Interviewer: The target is the FDX-ACB domain of the chloroplastic phenylalanine--tRNA ligase beta subunit from Phaeodactylum tricornutum: SVYPKIVKDLSFIIKKNIKFDELEKIIYANGTEFLSQINLLDDYKGEFIPEKHTSLCLQLTFQSNKKTLENKEIDRIVKNLKRVLELKVQAILR

The starting nanobody, numbered sequentially like the target, is: DVQLVESGGGLVQPGGSLRLSCAASGFTDSIFVMGWFRQAPGKEREFIGSITELVGVTFYAVSEKGRFTISRDNSKNTLYLQMNSLRPEDTAVYYCAAVAAIGGKFRGYWGQGTLVTVSS

In silico complex, binder last:
């Protein structure tokens, strides 16, 4: 594609028993056709995070083969992803 | 970077109460979670509790049941620790800490600490 990518970071706290592939499926299902890649940037289990939980930072890459994406459009998609994560896996968002 | 400054420590009698404050500055929009730790002389640093930035979900160490309360004032980027029914065993340096997600990576930040002495 010759159209620019838009990259967004998404951080949240989640129970350790949630599998990463389950998380990916939820995000891809709700990221629209524009969501092209999900990368795990960090998996933080530091002193502030209670037992049985972890903090994740994901990088979401959005791209179209047909048009230049607008940040405003992607921000709405990410907002919906946050809601879906809260509902489906009880993610605690920033 | 995030900077954290604790205040409110001091000498208090057993059974008393004390409210600690932690002022955050710097890249405060990147803070994900803030929390309190303490370290008594000769002991390891001990987690007290934490609170998430956006939703305000609190997590407490099991050992701090009912005596300590964490709260936050978003308008001032200030974290509080309300300590009630204080005991000599609560004597320690109390540290504010924060985790920020900067450039896709979590980083931890610590304050300098404030001394709480519980004694007659």
């Amino acid at each position: 594609s010759v159209y620019p990518k838009i990259v967004k970071d998404l951080s949240f706290i989640i129970k350790k028993n949630i599998k990463f592939d389950e998380l990916e499926k939820i995000i891809y299902a709700n990221g629209t056709e524009f969501l092209s890649q999900i990368n795990l940037l960090d998996d933080y289990k530091g002193e502030f995070i209670p037992e049985k939980h972890t903090s994740l930072c994901l990088q979401l890459t959005f791209q179209s083969n047909k048009k230049t994406l607008e940040n405003k459009e992607i921000d709405r998609i990410v907002k919906n992803l946050k809601r879906v994560l809260e509902l489906k896996v009880q993610a605690i968002l920033r | 970077d995030v900077q954290l400054v604790e205040s409110g420590g001091g000498l208090v009698q057993p059974g008393g109460s004390l409210r600690l404050s932690c002022a955050a500055s710097g890249f405060t929009d990147s803070i994900f979670v803030m929390g309190w730790f303490r370290q008594a002389p000769g002991k390891e640093r001990e987690f007290i509790g934490s609170i998430t930035e956006l939703v305000g979900v609190t997590f407490y160490a099991v050992s701090e049941k009912g005596r300590f309360t964490i709260s936050r004032d978003n308008s001032k980027n200030t974290l509080y620790l309300q300590m009630n029914s204080l005991r000599p065993e609560d004597t320690a340096v109390y540290y504010c800490a924060a985790v920020a997600a900067i450039g896709g990576k979590f980083r931890g930040y610590w304050g300098q600490g404030t001394l709480v002495t519980v004694s007659s």

Designer: All structures and outcomes here are computed, not measured, and real binding may differ.

Interviewer: With p.Glu53Trp in CDR2, would you call the result a stronger or weaker binder?

Designer: Stronger, by prediction. The binder's Glu53 has no steady contact with the target, and tryptophan only grazes target Arg94. Nearby, though, binder Val55 now rests against that arginine, so the benefit may come indirectly from how the loop settles. This candidate becomes the baseline.

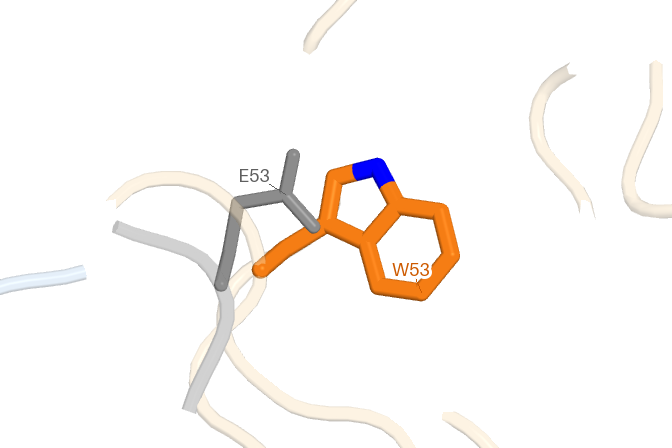
The p.Glu53Trp edit, with the old side chain gray and the new one orange; target residues, blue in close-ups, are too distant to appear here. Throughout, dashed lines are the polar contacts of just the one model drawn; the text follows the consensus of the predictions, so the two can differ.

Interviewer: Does p.Thr52Gln, next door in CDR2, bind more tightly than the baseline?

Designer: No, predicted binding is weaker. Binder Thr52 lies against target Arg94, and with glutamine the nanobody cannot be placed reliably. The longer polar side chain may not fit where threonine does. Thr52 stays.

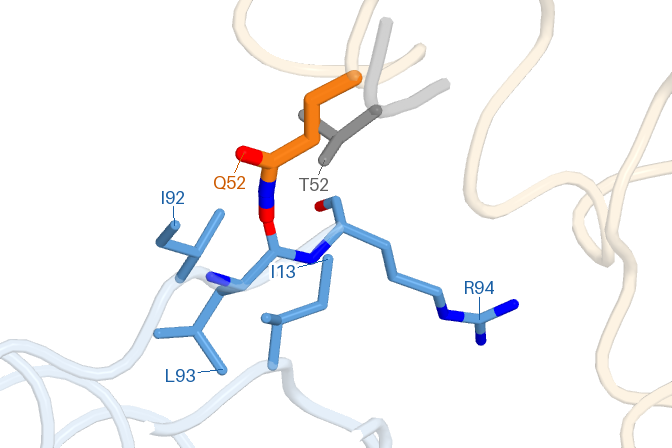
The p.Thr52Gln edit beside target Ile13, Ile92, Leu93 and Arg94.

Interviewer: Is p.Thr52Ile an improvement or a regression?

Designer: A predicted regression. Isoleucine keeps threonine's branched shape but is larger and lacks the hydroxyl. Again no dependable binding arrangement emerges, so I can only infer that small size, the hydroxyl or both suit the spot beside target Arg94.

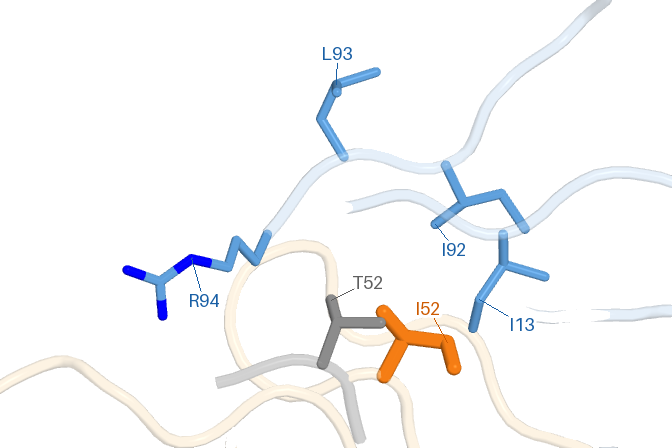
The p.Thr52Ile edit with target Ile13, Ile92, Leu93 and Arg94.

Interviewer: Could p.Gly103Glu in CDR3 give the binder a tighter hold?

Designer: No, the modelled hold stays similar. Neither glycine nor glutamate makes lasting contact with the target, so the added negative charge apparently has no partner there. The baseline keeps Gly103.

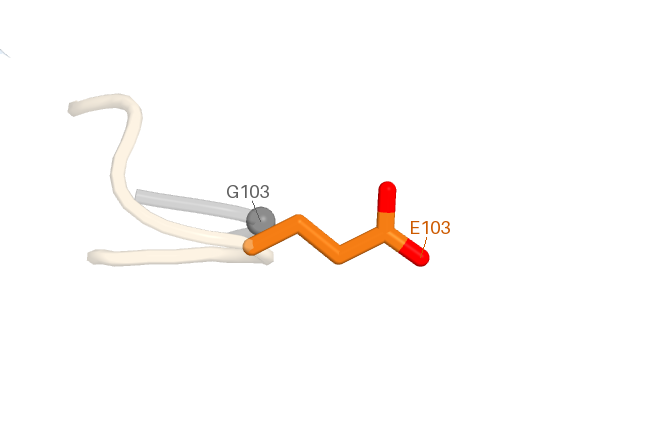
The p.Gly103Glu edit, with no target residue near enough to draw.

Interviewer: Will p.Phe106Leu, also in CDR3, let the binder engage more strongly?

Designer: No, far less strongly in the prediction. Binder Phe106 sits against the target's strand residues Asp42, Asp43, Tyr44, Ser55, Leu56 and Cys57, and its backbone hydrogen-bonds to Asp42. With leucine, the binder's placement becomes uncertain. Leucine is hydrophobic too, which suggests that this patch needs the broad, flat ring.

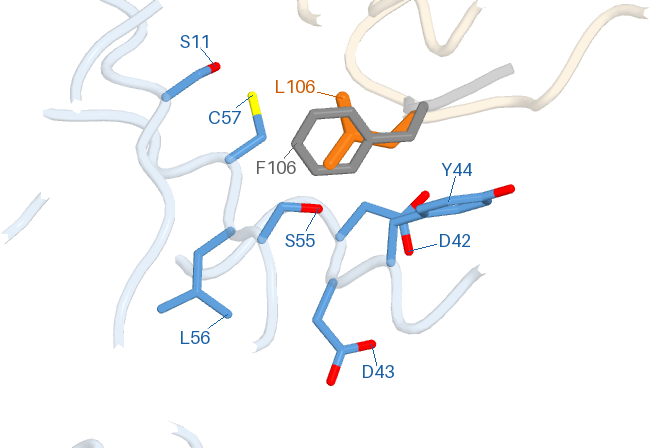
The p.Phe106Leu edit among target residues including Asp42, Tyr44, Ser55 and Cys57.

Interviewer: Would p.Phe106Asn make a stronger or weaker binder?

Designer: Weaker, as computed. Asparagine is small and polar, and probably cannot cover the surface that the ring occupies around target Tyr44 and Cys57. The resulting complex is too uncertain to read new contacts from.

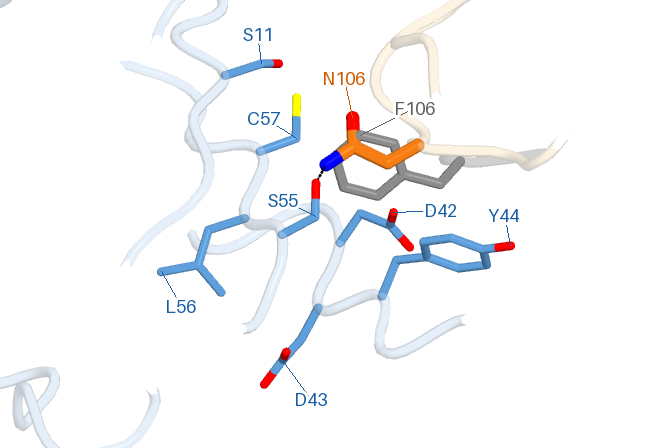
The p.Phe106Asn edit near target Asp42, Tyr44, Ser55 and Cys57.

Interviewer: Does the p.Phe59Arg candidate, edited in CDR2, bind more tightly than the baseline?

Designer: No, binding is expected to be far weaker. Binder Phe59 leans on a nonpolar cluster formed by target Ile13, Pro50 and Ile92, and arginine leaves no trustworthy placement. A charged group is costly to bury against such side chains, which plausibly explains the loss. Phe59 stays.

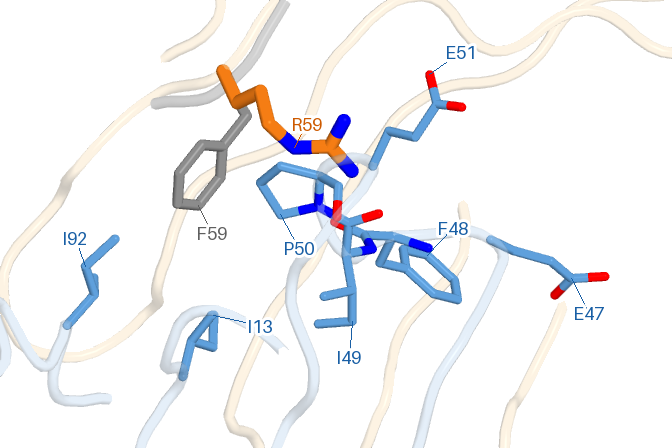
The p.Phe59Arg variant laid onto the earlier design's pose, near target Ile13, Phe48, Pro50 and Ile92.

Interviewer: In terms of binding, is p.Gly108Thr in CDR3 an improvement or a regression?

Designer: A large predicted improvement. Glycine has no side chain to offer and makes no steady contact, whereas threonine reaches target Phe48. That loop residue already meets binder Val33, Phe37, Phe47, Ala97 and Val99 in the starting design, so threonine probably helps complete a pocket around its ring. Thr108 joins Trp53 in the baseline.

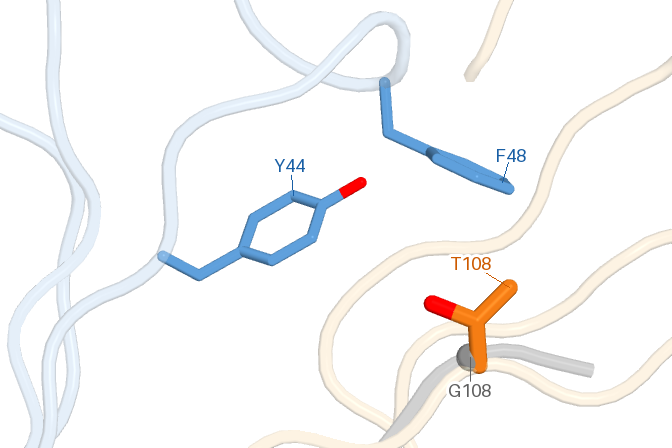
The p.Gly108Thr edit with target Tyr44 and Phe48.

Interviewer: Could p.Leu54Ile in CDR2 tighten the hold?

Designer: No, the computed hold is about the same. Both isomers lie against target Arg94, offering similar nonpolar bulk. Binder Asp29 loses its salt bridge to that arginine without an evident net cost. The baseline keeps Leu54.

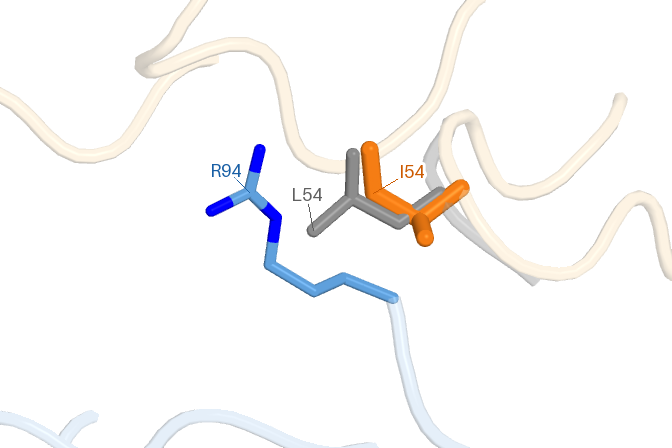
The p.Leu54Ile edit beside target Arg94.

Interviewer: Will p.Ala98Phe in CDR3 let the binder engage more strongly?

Designer: No, less strongly, according to the model. Alanine only brushes target Phe48, and the much larger phenylalanine does no more. The salt bridge from binder Asp29 to target Arg94 disappears, but the previous candidate tolerates that, so the contacts don't fully explain this result. Ala98 stays.

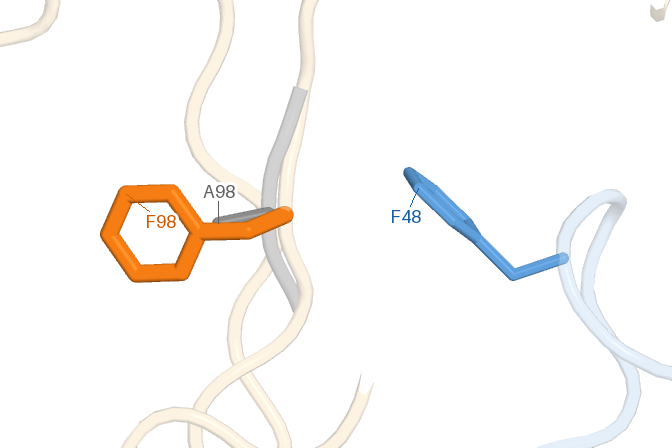
The p.Ala98Phe edit beside target Phe48.

Interviewer: If p.Ser30Arg is made in CDR1, is the binder stronger or weaker?

Designer: Weaker, in the prediction. Serine makes glancing contact with target Arg94, while the new arginine finds no steady partner, and binder Asp29 again loses its salt bridge. A positive charge may be unwelcome so near the target's own arginine. Ser30 is retained.

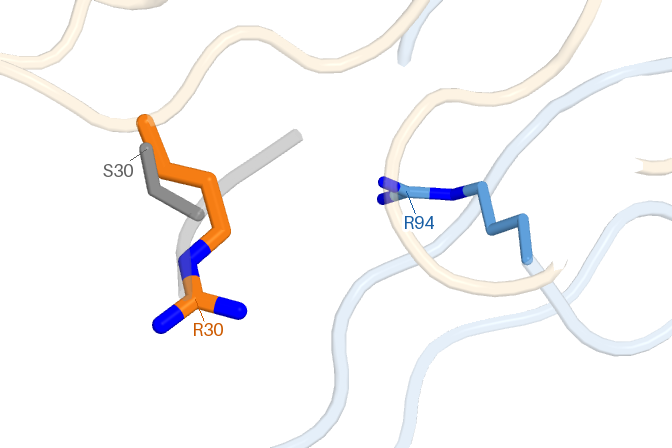
The p.Ser30Arg edit with target Arg94.

Interviewer: Back in CDR3, does p.Phe106Met bind more tightly than the baseline?

Designer: No, modelled binding is far weaker. Phenylalanine's seat on the target's strands gives way to an unresolved binding arrangement. Methionine is hydrophobic but narrow and flexible, which supports the idea that shape matters here as well as greasiness.

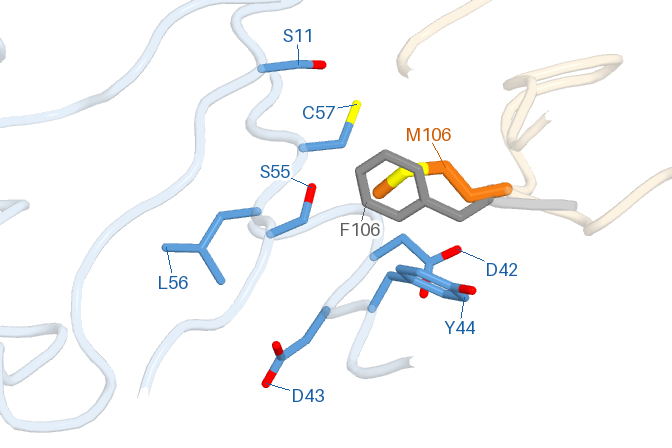
The p.Phe106Met edit near target Asp42, Tyr44, Ser55 and Cys57.

Interviewer: Is p.Thr108Trp, in the same loop, an improvement or a regression?

Designer: A large regression, as predicted. Tryptophan keeps threonine's contact with target Phe48 and also reaches target Tyr44, but binder Val99 loses its own contact with that tyrosine. The bulky ring may disturb its neighbours' fit. Taken with glycine, this suggests room for a small side chain and little more. Thr108 stays.

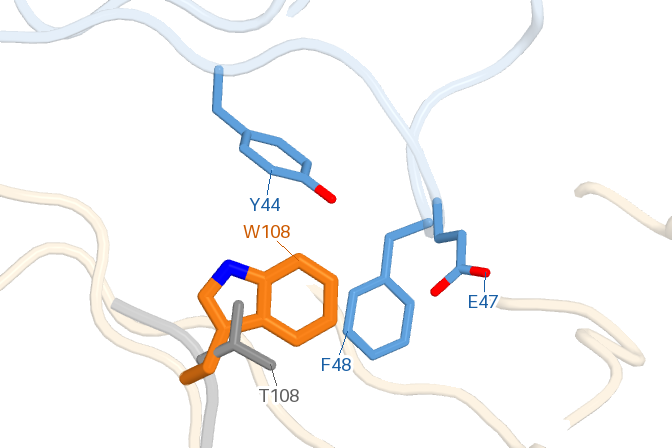
The p.Thr108Trp edit with target Tyr44, Glu47 and Phe48.

Interviewer: Could p.Phe106Gln give a tighter hold?

Designer: No, a far looser hold is expected. Glutamine keeps the backbone hydrogen bond to target Asp42, adds hydrogen bonds to Asp42 and Ser55, and still lies against Asp42, Tyr44 and Cys57. Binder Thr108 also gains a hydrogen bond to target Tyr44. However, the ring's packing against target Asp43, Ser55 and Leu56 is gone. Farther off, target Arg94 loses its salt bridge with binder Asp29 and its contact with binder Thr52, and binder Phe59 parts from target Ile13. Polar groups must give up water to pair with each other, so the new bonds probably cannot repay the lost packing. Phe106 stays.

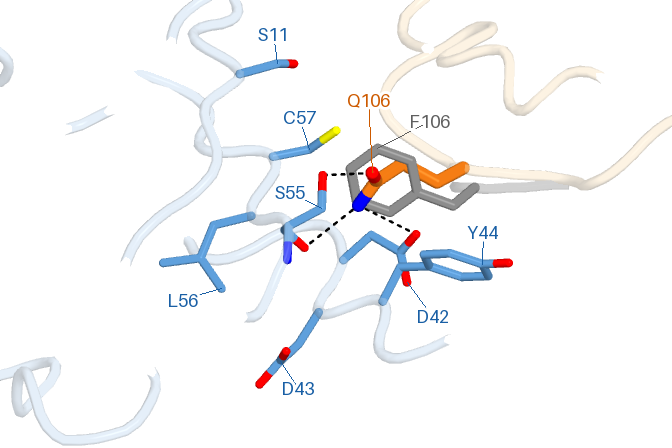
The p.Phe106Gln edit near target Asp42, Asp43, Tyr44, Ser55, Leu56 and Cys57.

Interviewer: Will p.Thr52Phe in CDR2 let the binder engage more strongly?

Designer: No, far less strongly, as modelled. The position trades its contact with target Arg94 for one with target Ile13. Binder Val55 loses both its contact with target Leu93 and its backbone-to-backbone hydrogen bond with Arg94, and binder Asp29 loses its salt bridge. The ring may wedge CDR2 away from the end of the target chain. All three larger replacements for Thr52 fare worse, consistent with limited room, and threonine remains.

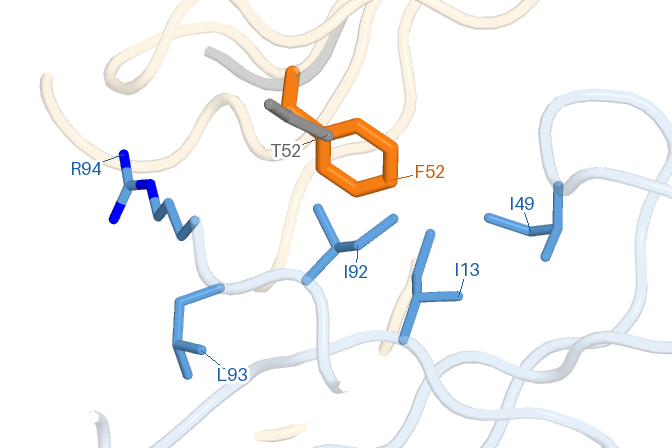
The p.Thr52Phe edit with target Ile13, Ile49, Ile92, Leu93 and Arg94.

Interviewer: With p.Ala101Ile in CDR3, would you call the binder stronger or weaker?

Designer: Stronger, by prediction. Alanine has no steady contact, while isoleucine extends to target Cys57, plausibly enlarging the nonpolar patch that binder Phe106 covers. Binder Ser30 also gains a backbone hydrogen bond to target Arg94, although the salt bridge from binder Asp29 is lost. The edit is carried forward.

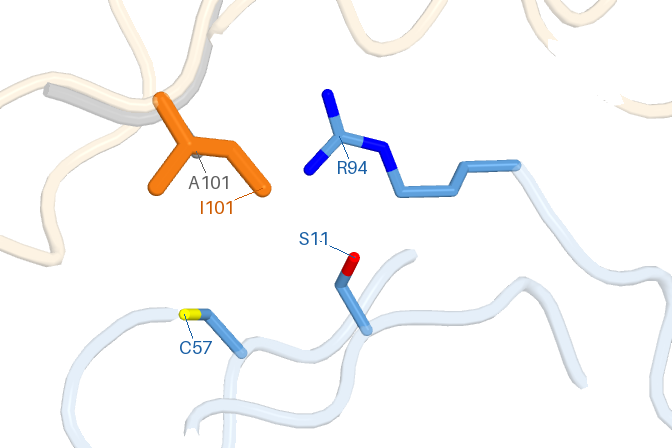
The p.Ala101Ile edit with target Ser11, Cys57 and Arg94.

Interviewer: Which candidate is best overall?

Designer: The one combining p.Glu53Trp, p.Gly108Thr and p.Ala101Ile. Its predicted binding is far better than the starting design's, and its interface is modelled with confidence. Its sequence is: DVQLVESGGGLVQPGGSLRLSCAASGFTDSIFVMGWFRQAPGKEREFIGSITWLVGVTFYAVSEKGRFTISRDNSKNTLYLQMNSLRPEDTAVYYCAAVAIIGGKFRTYWGQGTLVTVSS

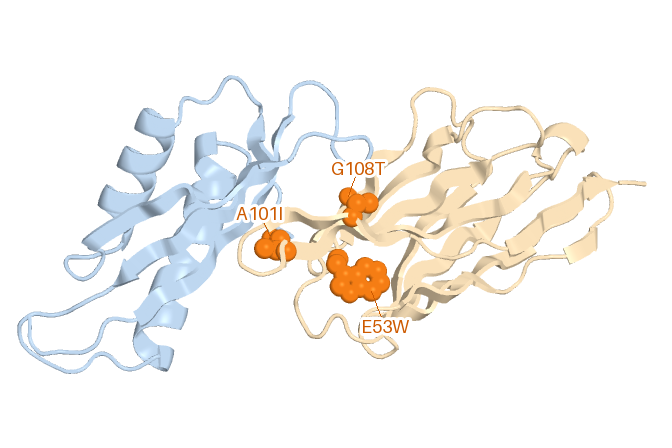
The whole final complex, with the target pale blue, the binder pale orange and the side chains that differ from the start as orange spheres.

Interviewer: What does this target want from a binder?

Designer: The predictions favor close, mostly nonpolar packing in three areas. Around target Phe48, they favor a pocket built from binder Val33, Phe37, Phe47, Ser50, Ala97 and Val99, with a compact side chain such as threonine at 108. On the target's strands around Tyr44 and Cys57, they favor phenylalanine at binder position 106 over every aliphatic or polar substitute tried, supported by a branched hydrophobic residue at 101.

Around target Ile13 and Ile92 to Arg94, they favor the nonpolar ring of binder Phe59 and a small residue, threonine, at 52. Target Arg94 is held by backbone hydrogen bonds from binder residues 29 to 31 and Val55, and by packing from Phe32 and CDR2, which Trp53 may assist indirectly. Its salt bridge with binder Asp29 appears dispensable.

The predictions argue against arginine at binder positions 30 and 59, bulky rings at 52, 98 and 108, and trading the aromatic packing at 106 for extra hydrogen bonds.